# Nanobody interactions with a Fictibacillus SLAP domain-containing protein

Target sequence: MQRLMFEQKWDQTISEQDRALITNLFEQSKHEEGAPVKFTFVRSALNHKGDLLVMCLLHHFGGETLTFSEQELTYYEKGSAVAQSVFTITHTALPPHTSMPWTFIFPKQTVMKQPTLAHGELRL

Starting nanobody, numbered sequentially rather than by an antibody scheme: EVQLVESGGGLVQAGGSLRLFCAASGFTFSTYAMAWLRQAPGKRREWVALIGTDGTTYYADSVKDRFTISRDNAKNTVSLQMNSLKPEDTAIYFCARVFQDFPDLWGQGTQVTVSS

A model of the two together, with the target as the first chain:
Amino acid sequence: MQRLMFEQKWDQTISEQDRALITNLFEQSKHEEGAPVKFTFVRSALNHKGDLLVMCLLHHFGGETLTFSEQELTYYEKGSAVAQSVFTITHTALPPHTSMPWTFIFPKQTVMKQPTLAHGELRL
Amino acid sequence: EVQLVESGGGLVQAGGSLRLFCAASGFTFSTYAMAWLRQAPGKRREWVALIGTDGTTYYADSVKDRFTISRDNAKNTVSLQMNSLKPEDTAIYFCARVFQDFPDLWGQGTQVTVSS
Repeated sequence: MQRLMFEQKWDQTISEQDRALITNLFEQSKHEEGAPVKFTFVRSALNHKGDLLVMCLLHHFGGETLTFSEQELTYYEKGSAVAQSVFTITHTALPPHTSMPWTFIFPKQTVMKQPTLAHGELRL
Repeated sequence: EVQLVESGGGLVQAGGSLRLFCAASGFTFSTYAMAWLRQAPGKRREWVALIGTDGTTYYADSVKDRFTISRDNAKNTVSLQMNSLKPEDTAIYFCARVFQDFPDLWGQGTQVTVSS
């Protein structure tokens, strides 16, 4: 059975509104759809440095502990690649059958076209 | 009740100074980065300044060396000292709480108008 996990810092600081939003998205998206890892989009924005922030729910459907390390991800809007970078989630591993929200920060220089900041999709 | 309340805006002549204040309540203030953003008529909201939990600061290039952000964790306040004001600084200024680099809580804003 898939579980929702919040990393310790997230759990301490997330707003009640965002916790509810993420919990609802988890309940709608917790089913495996062919790949052992899936991303559910939550929101995107630009930060104070112009970096692209993509908040997603990271779904781990596998039966072994997942260490998310040196993984290339591409962010798409309307089927077009917007940014691509390599990510490691340090100090946190996902237990089997566990989903966790995470923000992937694409440095400004890795942004290949101007984001609309509407709905998007994160892919391996 | 979780809220941010800005104050200190007003009308000032170019070259003048203003100090904005933001009072926070209803959450553990010291665990969040805080920021000021502004929105001029017909423009997108833009970052002005950010102060981290450790006191590290960031400033937009357009305000660097003229504006100073500070925080007082004992009083749950953030302030923005604005010196050498220019007409292009005219905007509604918003205090924001920052979670994972996203502003997730906003005040109502305070108007700053700089006359030439």

All structures and binding changes here are computed predictions, not measurements.

## CDR3 and CDR2 at the target's surface

Binder D104, in CDR3, sits near the like-charged D18 of the target. Is D104I predicted to bind more tightly, more loosely or the same?

Prediction: More loosely. The model cannot place the nanobody with confidence. Removing a repulsion might seem helpful, but a branched, nonpolar side chain may suit this spot poorly. The starting design remains the running best.

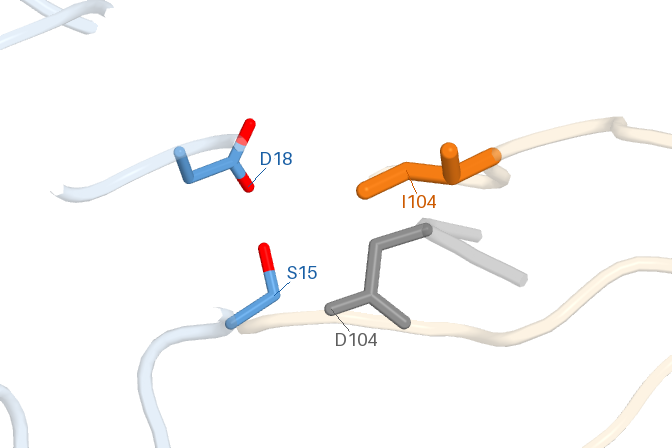
D104I near target S15 and D18, with the old side chain in gray, the new one in orange and target residues in blue. Here and below, any dashes link polar atoms that lie close in one sampled model; only those that persist from model to model count as bonds in the text.

Binder L50, in CDR2, rests against target H48, while D101 hydrogen-bonds to target N47 and touches N47 and L53. Is L50E+D101E a predicted gain, a loss or neutral?

Prediction: A loss. No reliable binding arrangement emerges. Placing a charge where leucine met the histidine ring may be costly, though this pair cannot separate the two mutations.

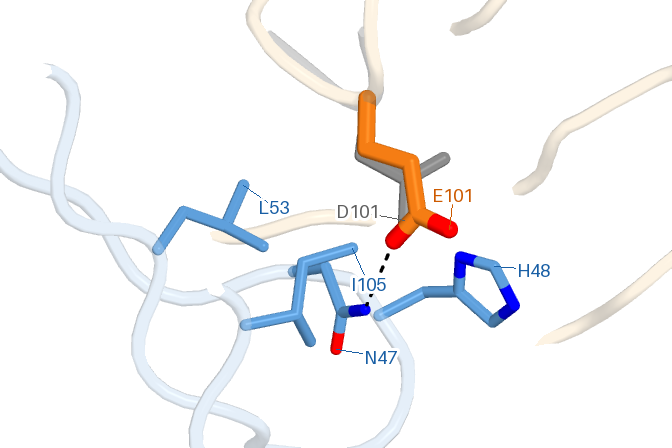
D101E with target N47, H48, L53 and I105.

Binder F102, in CDR3, lies against the target's strand residues R43, S44, A45, L53, M55 and T103. Is F102V expected to be favourable or unfavourable for binding?

Prediction: Unfavourable. Again the nanobody's placement is uncertain. Valine is probably too small to cover the surface that the phenyl ring spans.

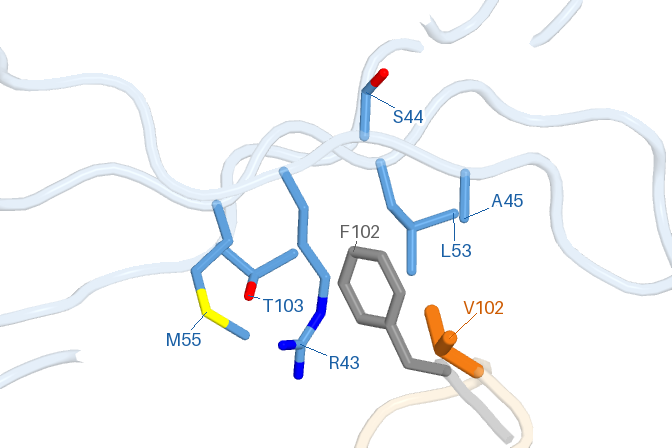
F102V with target R43, S44, A45, L53, M55 and T103.

## CDR1 and the CDR3 loop

Binder T31, in CDR1, has no consistent contact with the target. Is T31L bad news for predicted binding?

Prediction: No, it is very good news. L31 reaches T13 in a target helix, and the longer nonpolar side chain plausibly adds packing at this edge. This design becomes the running best.

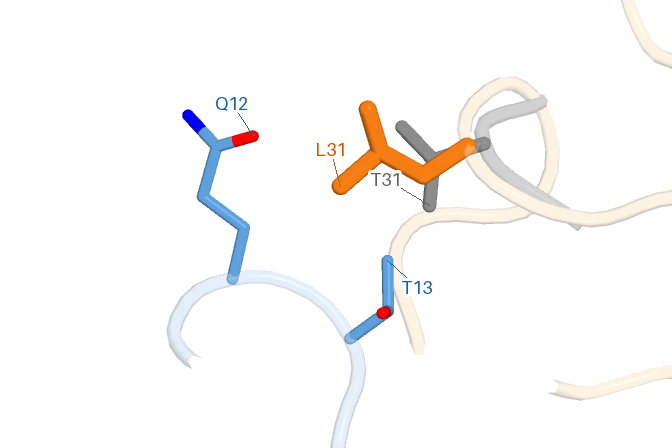
T31L beside target Q12 and T13.

Binder V98, in CDR3, makes no lasting target contact, while D101 bonds to target N47 and touches L53. Would one expect V98I+D101E to bind less well than the running best?

Prediction: No, better binding is expected. E101 keeps the hydrogen bond to N47 and packs against target L53 and I105. I98 stays off the target, so any contribution is probably indirect. Both mutations are carried forward, with neither singled out. Their success also casts suspicion on L50E in the earlier pair.

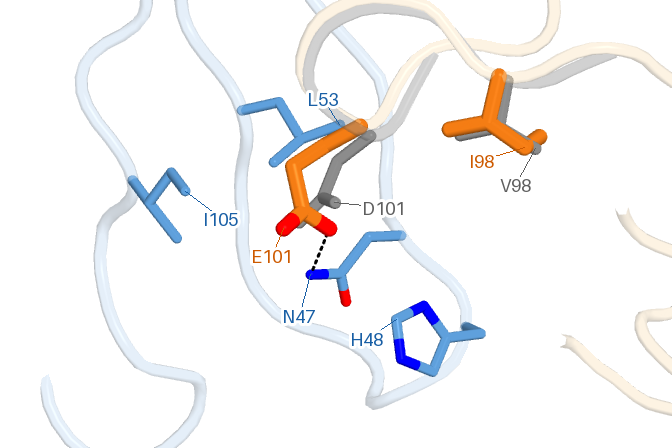
D101E and V98I with target N47, H48, L53 and I105.

Neither binder A33, in CDR1, nor P103, in CDR3, touches the target consistently. What is the predicted verdict on A33S+P103V: tighter, looser or the same?

Prediction: Tighter. Neither new residue gains a steady contact, so contacts do not explain the improvement. A change in loop shape or flexibility is possible. Both mutations join the running best.

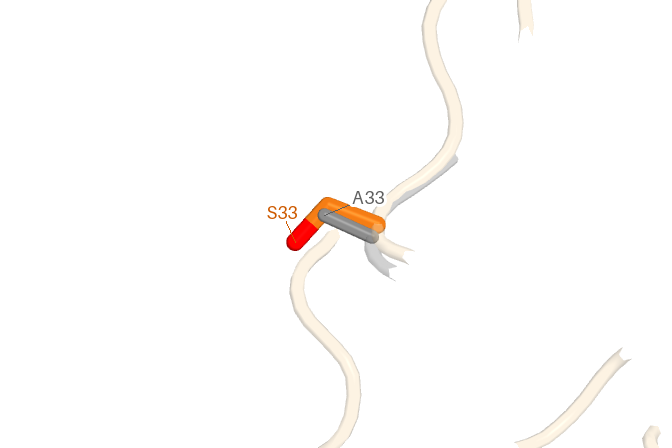
A33S, with no target residue close enough to be drawn.

Binder L31 packs against target T13, and S33 has no regular target partner. Should L31D+S33A be labelled a predicted gain, a loss or neutral?

Prediction: Neutral. D31 only grazes T13, and A33 stays clear of the target. Unless the mutations offset each other, neither leucine's packing nor the serine is essential in this background. The running best keeps L31 and S33.

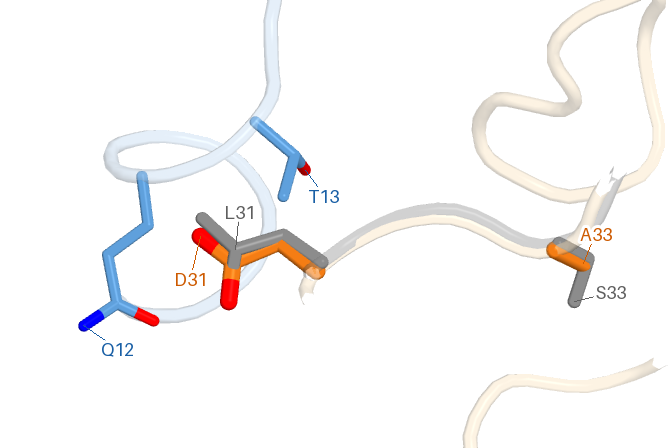
L31D and S33A with target Q12 and T13.

## The W10–T13 helix and the N47–H48 region

Binder Y32, in CDR1, packs against target T13 and hydrogen-bonds to its backbone. In the running best, CDR3's Q100 both touches and hydrogen-bonds to target W10. Does the model find Y32W+Q100D favourable or unfavourable?

Prediction: Unfavourable. W32 still touches T13 but loses the backbone bond, and binder L31 loses its T13 contact. D100 stays against W10 while its hydrogen bond moves to target T103. The new bond apparently does not make up for the losses, though either mutation could be responsible.

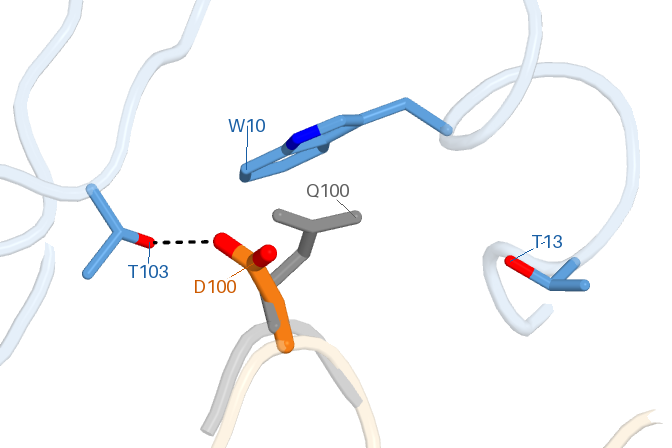
Q100D with target W10, T13 and T103.

Binder E101 hydrogen-bonds to target N47 and lies against L53 and I105. Does E101W spell trouble for predicted binding?

Prediction: Yes, serious trouble. Tryptophan still meets L53 and I105, but the N47 bond disappears and the nanobody shifts on the target. The likely lesson is that nonpolar bulk cannot replace a well-placed hydrogen-bond acceptor here.

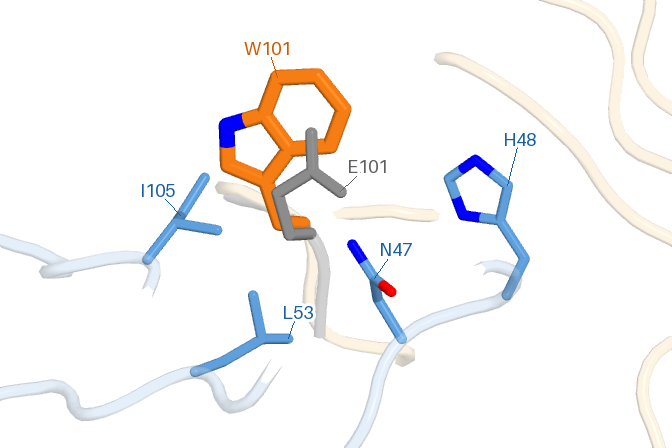
E101W with target N47, H48, L53 and I105.

Binder Y32 packs on target T13 and bonds to its backbone, while F99, in CDR3, contacts target W10, T13 and I14. Would one anticipate weaker binding from Y32W+F99H?

Prediction: Yes, much weaker binding is anticipated. H99 keeps all three neighbours and adds a hydrogen bond to T13. However, W32 lacks the backbone bond, and the binder's L31–T13 contact and Q100–W10 bond both vanish. Tryptophan may crowd this corner, and histidine may be too polar for the patch around W10 and I14.

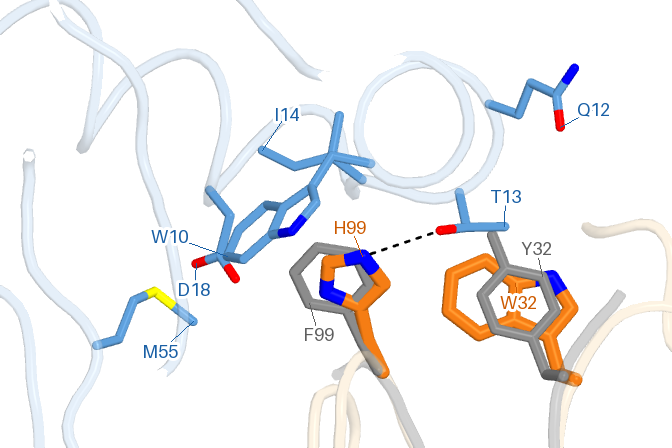
F99H and Y32W with target W10, Q12, T13, I14, D18 and M55.

Binder L50 touches target H48, and D104 sits near the negative charge of target D18. Is modelled binding tighter, looser or unchanged with L50V+D104P?

Prediction: Much looser. V50 still touches H48, and P104 has no steady target contact. The shorter valine may pack less well, or proline may distort CDR3. For a second time, a design that removes the charge at 104 fares worse.

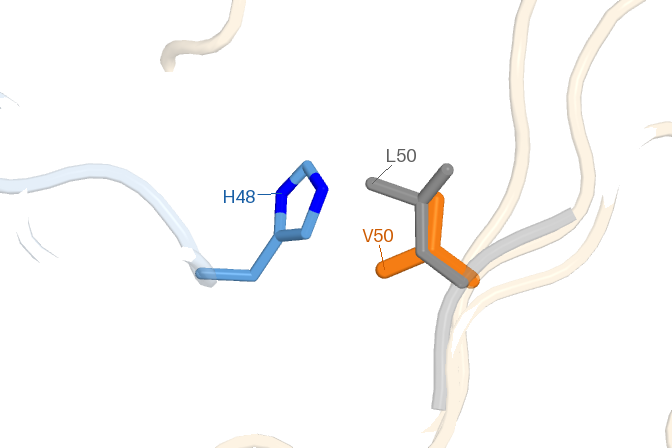
L50V beside target H48.

Binder E101 bonds to target N47 and reaches L53 and I105. Does the reversion E101D count as a predicted gain, a loss or neutral?

Prediction: Neutral. D101 gives up I105 but keeps the N47 bond and packs against N47 and L53. The carboxylate seems to matter more than chain length, which hints that V98I supplied the earlier paired gain. E101 stays in the running best.

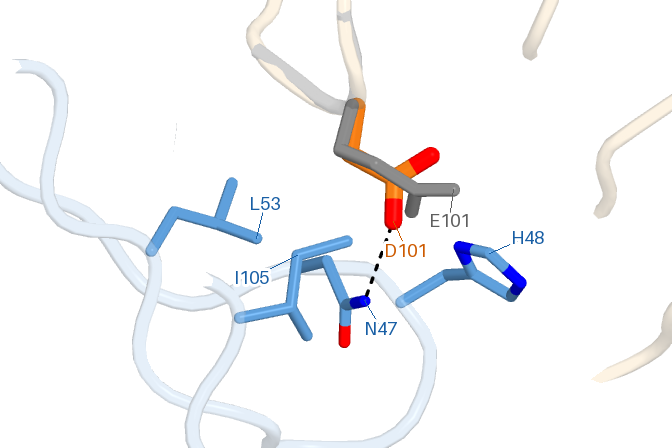
E101D with target N47, H48, L53 and I105.

Binder L50 rests against target H48, next to the N47 that binder E101 hydrogen-bonds. Is L50A+E101H predicted to be favourable or unfavourable?

Prediction: Strongly unfavourable. A50 no longer holds contact with H48. H101 touches target L53, T103 and I105 but makes no bond to N47. Two neighbouring attachments are lost together, and either could account for the drop.

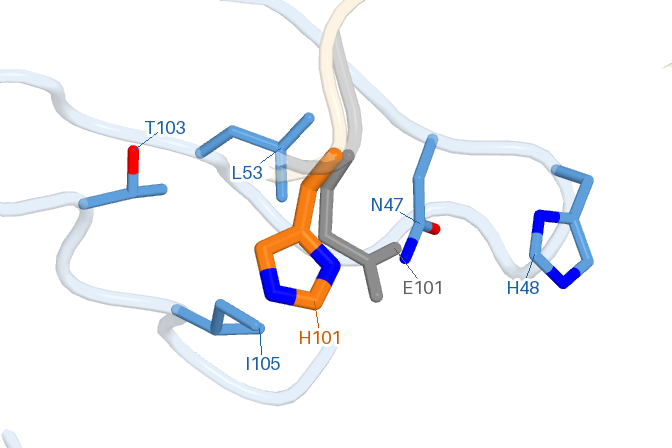
E101H with target N47, H48, L53, T103 and I105.

Binder L31 contacts target T13, and Y58, in CDR2, lies against target H48. Is L31R+Y58L bad news for modelled binding?

Prediction: Yes, very bad news. R31 trades the T13 packing for a hydrogen bond to the backbone of target Q12, while L58 still touches H48. Because aspartate at 31 appeared tolerable, losing the aromatic ring at 58 is a reasonable suspect, but arginine's bulk or positive charge could also be to blame.

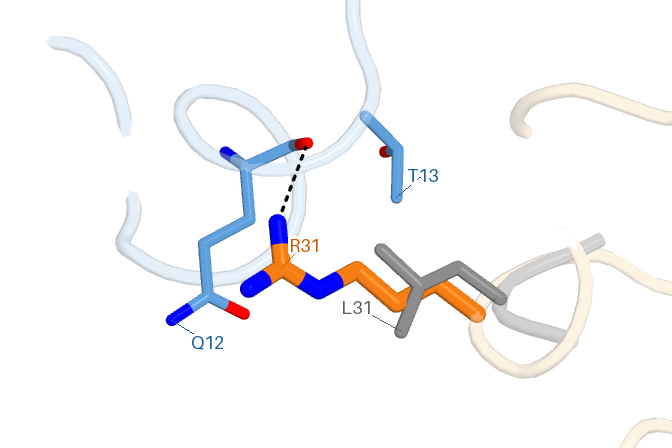
L31R beside target Q12 and T13.

## The aromatic contacts of CDR3 and CDR2

Binder F102 covers target R43, S44, A45, L53, M55 and T103. Would F102W be expected to bind less well than the running best?

Prediction: Yes, weaker binding is expected. Tryptophan keeps all of those contacts, adds target V54 and hydrogen-bonds to T103. The contacts alone do not explain the loss, although the larger ring may fit with some strain.

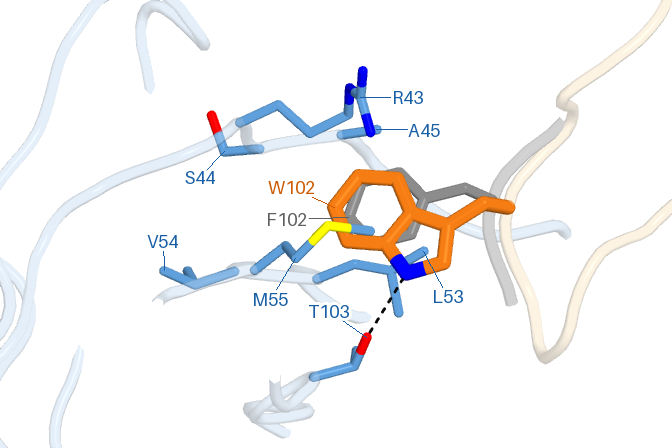
F102W with target R43, S44, A45, L53, V54, M55 and T103.

Binder Y58 packs against target H48, and F99 against target W10, T13 and I14. Is Y58W+F99I predicted to bind more tightly, more loosely or the same?

Prediction: More loosely. W58 keeps the H48 contact, but I99 touches only T13, and binder L31 loses its hold on that residue. Isoleucine probably lacks the reach of the phenyl ring, though a cost from Y58W cannot be excluded.

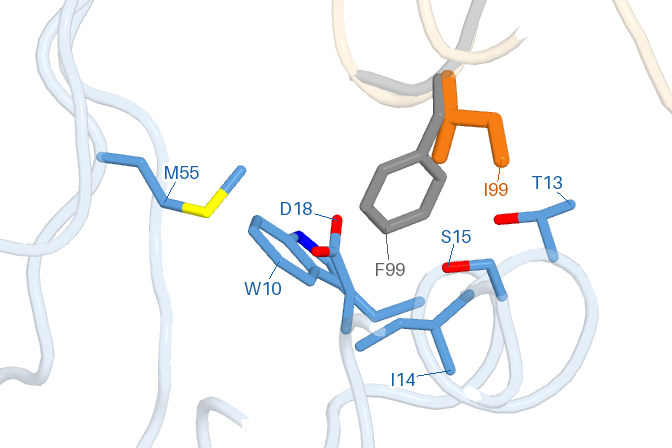
F99I with target W10, T13, I14, S15, D18 and M55.

Binder F102 spreads across the target's strands, from R43–A45 to L53, M55 and T103. Is F102L a predicted gain, a loss or neutral?

Prediction: A large loss. Leucine touches only target A45 and L53, and binder Q100 loses its hydrogen bond to target W10. Together with the valine and tryptophan results, this suggests that the site selects for size and flat shape as well as hydrophobicity.

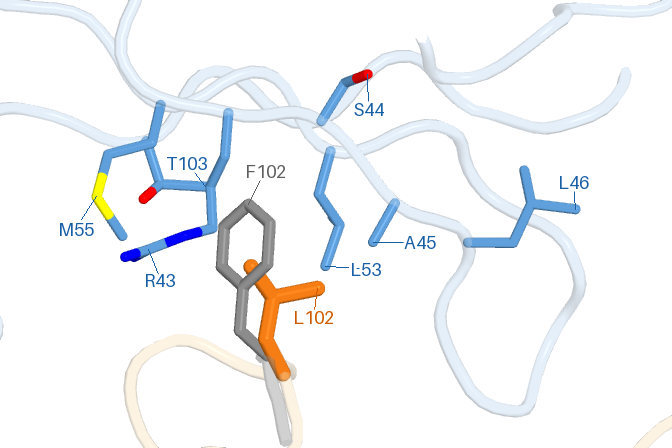
F102L with target R43, S44, A45, L46, L53, M55 and T103.

## The whole interface

The best design overall is T31L+A33S+V98I+D101E+P103V. It is predicted to bind far better than the starting nanobody, and its interface is modelled with confidence.

Final sequence: EVQLVESGGGLVQAGGSLRLFCAASGFTFSLYSMAWLRQAPGKRREWVALIGTDGTTYYADSVKDRFTISRDNAKNTVSLQMNSLKPEDTAIYFCARIFQEFVDLWGQGTQVTVSS

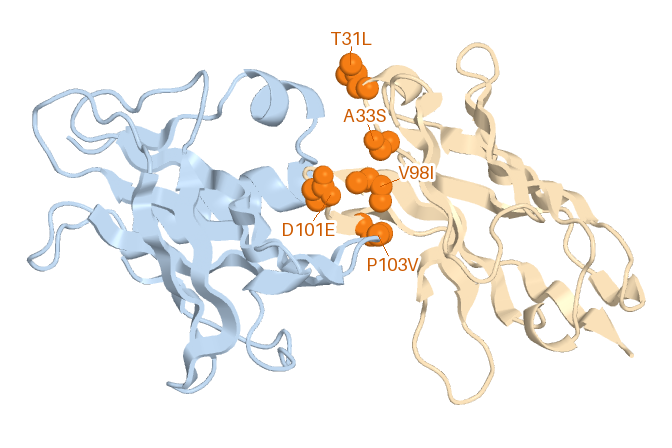
The final complex, with the target in pale blue, the binder in pale orange and side chains that differ from the start as orange spheres.

The predictions favour a binder built around CDR3. Position 102 does best with phenylalanine on the target's strands, where both smaller aliphatic residues and tryptophan fare worse. Position 101 wants an acidic side chain, aspartate or glutamate, that bonds to target N47. Toward the target's helix, the favoured arrangement has F99 against W10, T13 and I14, Q100 bonded to W10, and Y32 bonded to the T13 backbone. Leucine at 31 gives a large predicted gain over threonine, although aspartate appears tolerable later.

Around target H48, the predictions favour keeping binder L50 and Y58, alongside the untested framework residue W47. The evidence for 32, 50, 58, 99 and 100 comes only from paired mutations. Binder S33, I98 and V103 arrive in improving pairs without steady target contacts, so their individual roles remain uncertain.

The changes to avoid, on these predictions, are rings at 101, replacements for F102, tryptophan at 32, smaller or charged residues at 50, and isoleucine or proline in place of D104, despite its like-charged neighbour. An added hydrogen bond is not enough by itself, since several designs gain one and are still predicted to bind less well.